Q: An aspartate on a helix of this Ruminococcus exonuclease meets two loops of a nanobody at once. What surrounds it in the starting complex?

Target: MHMQGNKIVLDLEFTPIRDPDLQAVARSEILEIGAVKLNEQNAVLEEFQTYVKPQYSRVLPRVTVLTGITEETVATAPSYAEAMANFTDWIGSDCRSRFYTWSNSDQNVILNEADLKEQSLHDMFYTHWVDLQRLHQRMYGFTRQMNLTNALGSMQIYFEGTEHGALADARNTAKILKRLSNLQDVRERIQQSHITYNDSQSHGFTMGLVFKKK

Starting nanobody: EVQLVESGGGVVQPGRSLRLSCAASGFPLRFYPMHWVRQAPGKGLEWIGNINVNGDTEYNPSLKSLVTISRDDSTNTLYLQMNSLRAEDTAIYYCAREPYLGYSPDILKVLRSWGKGTLVTVSS

Here is the predicted structure of the unmutated complex.
């Protein structure tokens, strides 16, 4: 077939999980997936968007104010399992793909919801994630990270579409990726980098101390 | 579908060794901290130890010299080696998955994926 190195720029909208028993595993359920597929030259190939029906959570009023997503919006949406299957099919399982997000949390949101629901996911979701917010901070030497809107403004990039829509945010994140990729040292870092969410050696917590007291 | 299947249990004489297996499917073992836990007849759960994502292990101090946890990423299988078995090691042995980047140290809430267990009976 073919082996393309595509870039997947991803954004998620989600609602908090309120059940204390579930919060130990997952803090949120996804309501919307938005993604943009770029080739190695940063040309847009395809776009993806889906709403997702939460199983345990309601769409909180503050989430609706921020995102425009209502209970009605997600009432007929695919389940998490269906949405992730559709997203995986869209990415293409035989492609070498790398995920780009404006935070270090989107991988965790996906994987923790899968853990909670005991849902199997394609192995692609476990590796090759790049935190563009951190990369942006490090490249410019900022002491703190900027949200997407402020980062776009600081780079004189016009925000296109409606803020806090998953696809719109993914598109605007892709504009930052294109700007950063045009810089020589950043392009080399992306190509040669192992910048992932998982470059820490210890992601779990020590269970033994708690268990021993029982 | 996420599944954990323990095997390798049985009747064994005191002083012998035994290796238990936990076959995992539906997720890659190497990205999750994994635990072994046992329950003796009429008793509560006792934590045996874990293996973390980076391969480091931690053990219940009372069992540390008697057990070794390992995994084989190519077969997606977790192992528990037990040595110098005693009658008090008679129990049902379970493997359990800790959530990816869990948010809470409450061990009972975070160990949600468990196998059915394998029985080890130590008797003459």

A: That is target D115, numbering each chain sequentially rather than by antibody convention. It forms a salt bridge with binder R97 in CDR3 and a hydrogen bond with Y32 in CDR1. CDR1 also covers target Y126, while CDR3 reaches V25 and N112. All structures and outcomes here are computed predictions, unconfirmed by experiment.

Q: Each step mutates the binder, starting from the running best. What does R30I/Y103S do?

A: R30 grazes target T127; Y103 lies against R27 and hydrogen-bonds to N112. The pair is predicted to impair binding. No reliable pose emerges, perhaps because serine cannot span tyrosine's contacts.

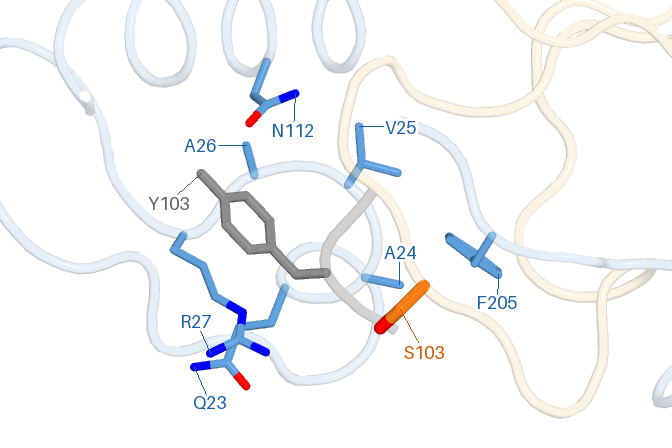
Y103S overlaid on the earlier pose near R27 and N112, with the old side chain gray, the new orange and target residues blue. Throughout, dashed lines are the polar contacts of just the one model drawn; a bond that most other predictions lack is treated as absent in the text.

Q: And G26I/S113V?

A: G26's backbone hydrogen-bonds to target S120, and S113 brushes E118. The modelled interaction gets much weaker, with no dependable pose. Branched side chains may fit these spots poorly.

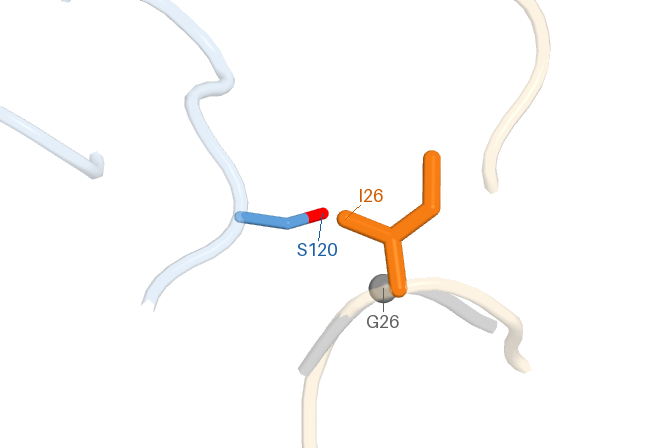
G26I overlaid on the earlier pose, beside target S120.

Q: What about P28E/Y103V?

A: P28 rests on target Y126, and Y103 on R27 and N112. This is expected to reduce affinity sharply. Placement becomes uncertain, possibly because both loops lose packing together.

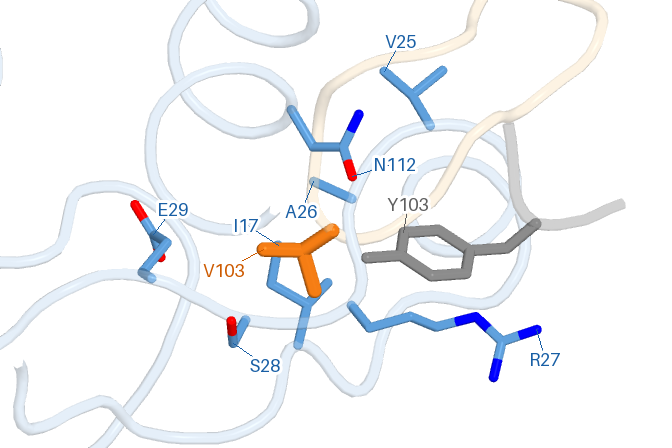
Y103V overlaid on the earlier pose, near target R27 and N112.

Q: How does E98V/R112N fare?

A: E98 has no steady partner, while R112 leans on target V25. The step is predicted to destabilize the complex greatly, leaving no clear pose. Asparagine may be too short and polar to cover V25.

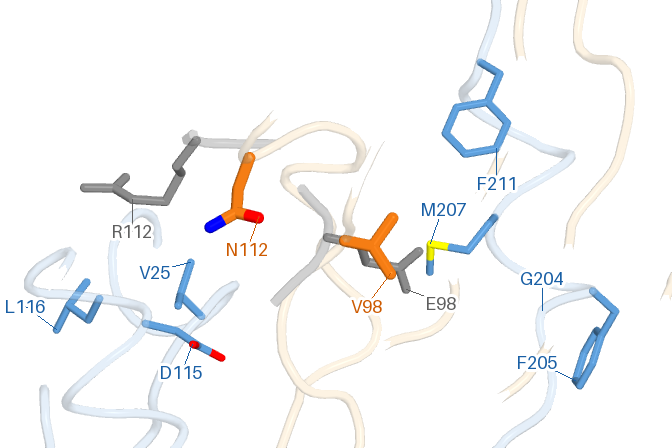
E98V/R112N with target V25, D115 and L116.

Q: And F31Y/Y32Q, in CDR1?

A: F31 covers target Y126 and T127; Y32 presses against and hydrogen-bonds to D115 and Y126. The modelled interaction gets far weaker and the pose is unresolved. Losing Y32's ring is a plausible, unisolated cause.

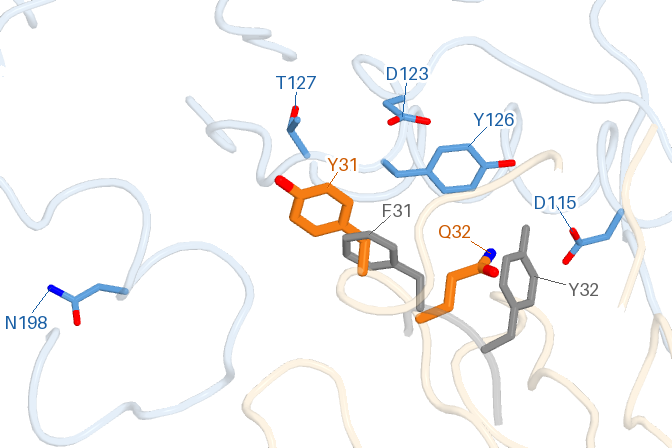
F31Y/Y32Q with target D115, Y126 and T127.

Q: What comes of E98Q/Y100R?

A: E98 lacks a steady contact; Y100 lies on target L111, its backbone bonding to N112 and D115. The pair is predicted to improve binding greatly and becomes the running best. In a shifted pose, R100 keeps the L111 and D115 contacts and hydrogen-bonds to N108 and N112. Binder L101 settles onto A24 and V25, and G102 bonds backbone to backbone with A24. Arginine's long, hydrogen-donating side chain probably suits the asparagines, though Q98, still without a partner, may contribute.

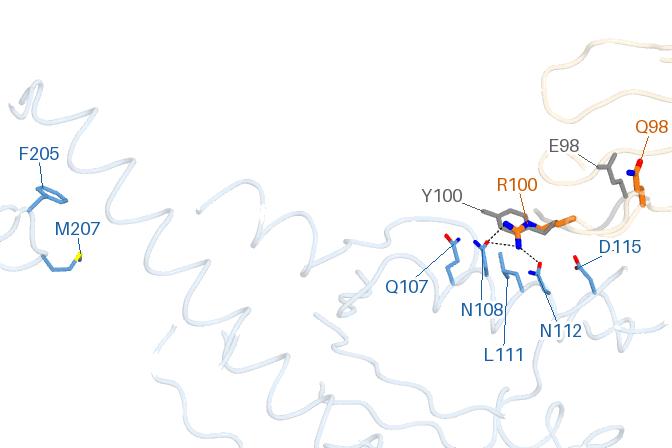
E98Q/Y100R with target N108, L111, N112 and D115.

Q: From there, G102A/R112L?

A: G102 bonds to target A24, and R112 touches V25. Predicted binding is essentially unchanged, so neither mutation is kept. Both contacts survive, though binder L101 leaves A24. Leucine may mimic arginine's hydrocarbon stem.

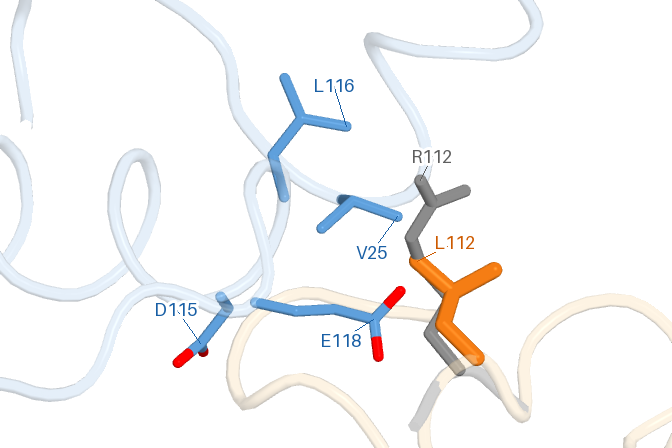
R112L with target V25, L116 and E118.

Q: What does P28Y/L101H do?

A: P28 meets target Y126, and L101 lies along A24 through R27. The mutations are expected to reduce affinity. Y28 moves to D123, H101 turns to N108 and N112, and G102's backbone bond disappears, suggesting CDR3 is drawn away from A24.

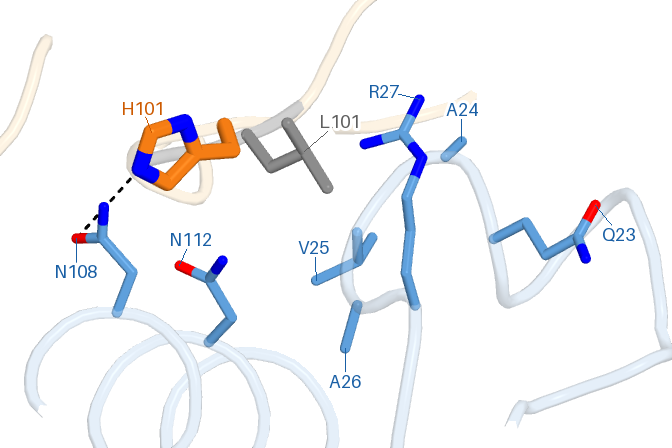
L101H with target A24, V25, N108 and N112.

Q: And G26Q/G102V?

A: These glycines make backbone bonds to target S120 and A24, respectively. Replacing them is predicted to destabilize the complex. The pose shifts and both bonds fade to glancing contacts; binder Y103 takes over the A24 bond, while L101 loses A24 and V25. The added bulk may hinder close backbone approach.

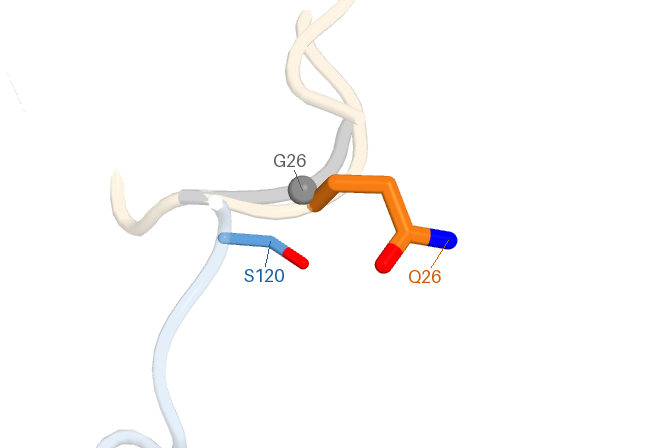
G26Q beside target S120, with the old binder overlaid on the new pose.

Q: How about R100K/S113D?

A: R100 engages target N108, L111, N112 and D115; S113 now hydrogen-bonds to E118. The modelled interaction gets much weaker, without a trustworthy pose. Lysine may not bridge both asparagines, and aspartate could repel E118.

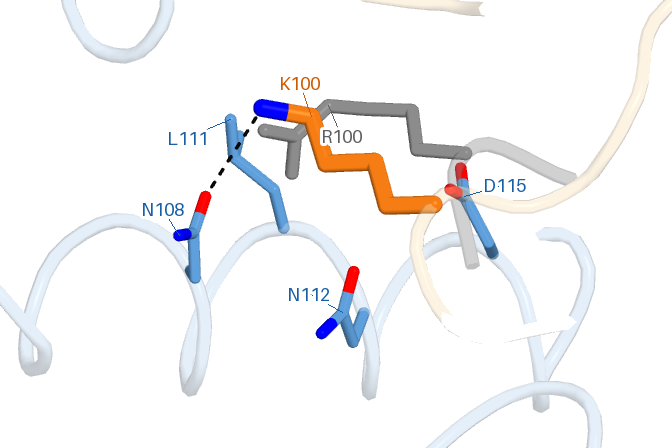
R100K with target N108, L111, N112 and D115.

Q: What happens with Y32I/G102W?

A: Y32 bonds to target D115 and Y126, and G102 to A24. This is predicted to impair binding severely. No convincing pose remains; isoleucine lacks the bonding hydroxyl, and tryptophan may crowd A24.

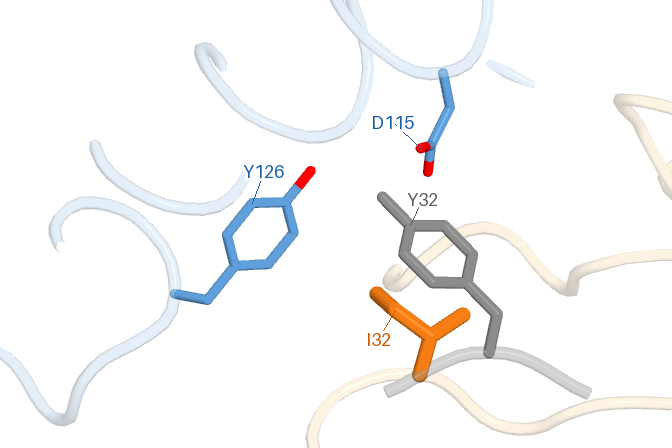
Y32I with target D115 and Y126.

Q: And P33S/G102A?

A: P33 has no regular target contact, while G102 holds its A24 bond. The step is expected to enhance affinity and gives the new running best. S33 finds no steady partner, A102 only skims A24, and binder L101 loses A24, so contacts don't explain the gain. Serine might relax CDR1.

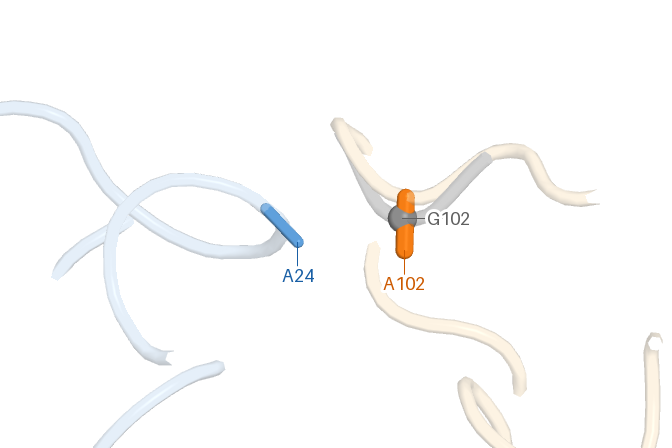
G102A beside target A24.

Q: What of P99K/S113H?

A: P99 sits against target V25 and D115, and S113 bonds to E118. The pair is predicted to destabilize the complex strongly, and the pose is undetermined. Proline's rigidity may be needed to shape CDR3.

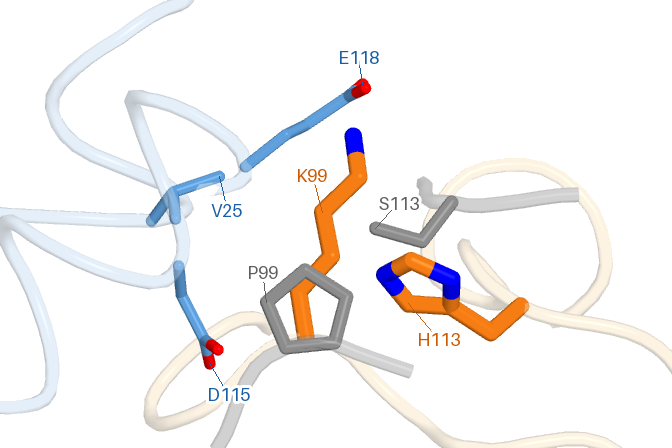
P99K/S113H with target V25, D115 and E118.

Q: And P99F/L101I?

A: P99 touches target V25 and D115; L101 spans V25, A26 and R27. The modelled interaction gets far weaker. F99 keeps proline's partners, but I101 moves to N108 and binder R112 loses V25. Loop shape seems to matter more than hydrophobicity.

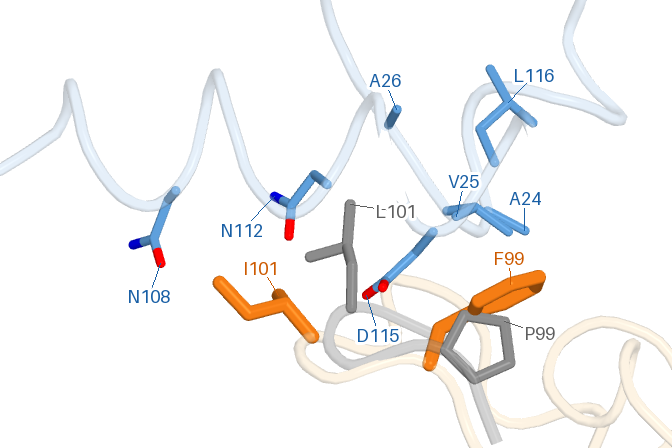
P99F/L101I with target V25, N108 and D115.

Q: How does Y103S/I107P turn out?

A: Neither residue steadily touches the target now. The mutations are predicted to improve binding and are carried forward. Neither gains a contact, so the cause is unclear; proline may stiffen the loop. Y103S also appeared in the first step, with another partner and while tyrosine still had contacts to lose.

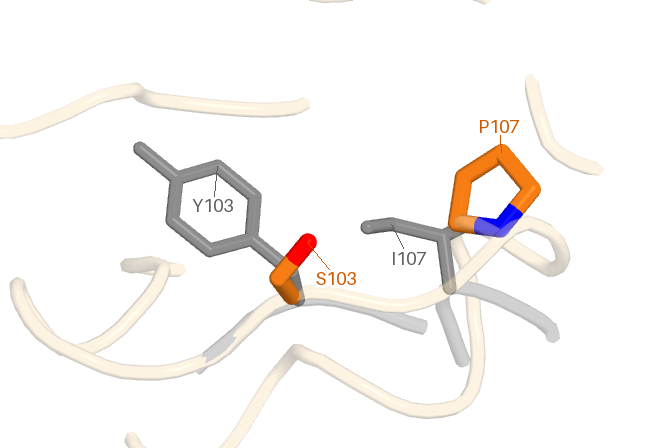
Y103S/I107P, with no target residue close enough to draw.

Q: What about R97K/S113R?

A: R97 pairs with target D115, and S113 bonds to E118. This is expected to reduce affinity, although K97 keeps its salt bridge and R113 forms one with E118. Geometry may count for more than charge pairing alone.

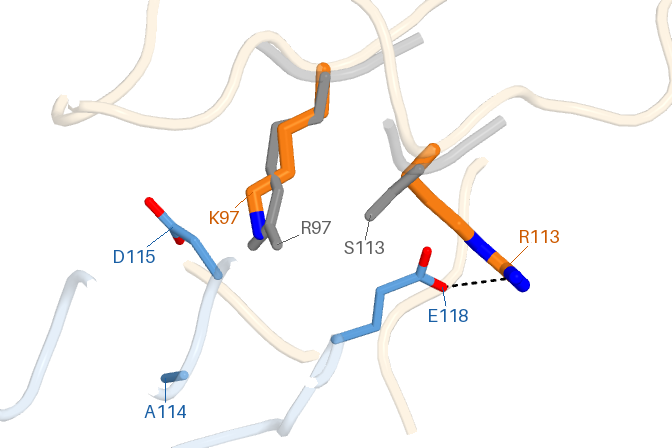
R97K/S113R with target A114, D115 and E118.

Q: And F31M/R112A?

A: F31 covers target Y126 and T127; R112 rests on V25 and bonds to L116's backbone. The modelled interaction gets weaker. M31 retains only Y126, and A112 merely brushes E118. New backbone bonds elsewhere apparently cannot offset the lost packing.

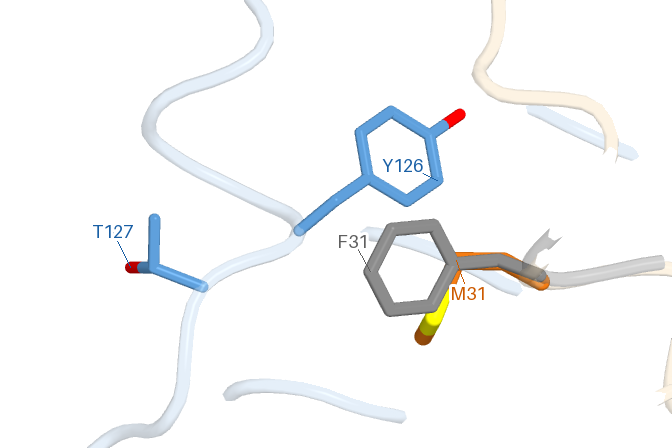
F31M with target Y126 and T127.

Q: What does P28S/L101G do?

A: P28 lies on target Y126, and L101 along V25 through R27. Expected affinity stays about level, and the running best stands. S28 hydrogen-bonds to D123, G101 makes little contact, and binder R100 trades its asparagine bonds for packing on Y126. Gains and losses may cancel.

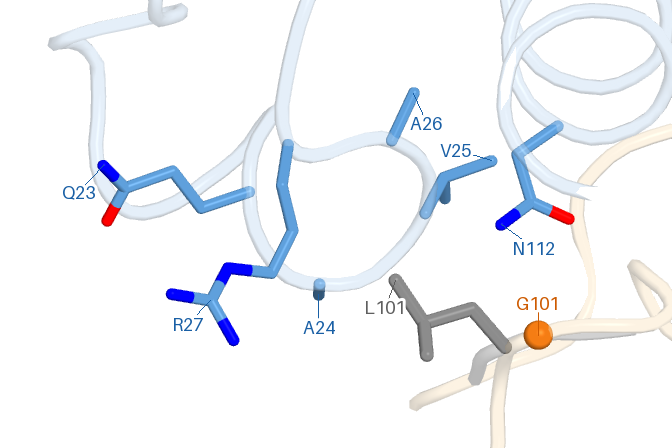
L101G with target A24, V25, A26 and R27.

Q: Which design is best overall?

A: The one carrying P33S/E98Q/Y100R/G102A/Y103S/I107P, whose modelled interaction is far stronger than at the start, with a confidently predicted interface.

Final nanobody: EVQLVESGGGVVQPGRSLRLSCAASGFPLRFYSMHWVRQAPGKGLEWIGNINVNGDTEYNPSLKSLVTISRDDSTNTLYLQMNSLRAEDTAIYYCARQPRLASSPDPLKVLRSWGKGTLVTVSS

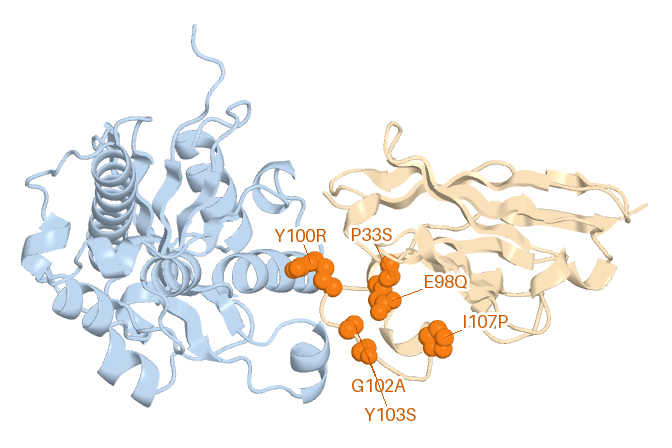
The final complex, target pale blue and binder pale orange, with mutated side chains as orange spheres.

Q: So what does this target want from a binder?

A: The predictions favor surrounding target D115 with binder Y32, R97 and a compact P99, plus an arginine at 100 reaching N108, L111 and N112. They favor aromatic F31 and Y32 over target Y126, a hydrocarbon stretch at 112 against V25, and a small hydrogen-bonding serine at 113 facing E118. Binder L101 covers V25 through R27, though its loss can apparently be offset. They disfavor bulk at binder 26 and 102, removing the rings at 31, 32 or 99, and swapping lysine for arginine at 97 or 100. Because the mutations come in pairs, each single-position preference remains an inference.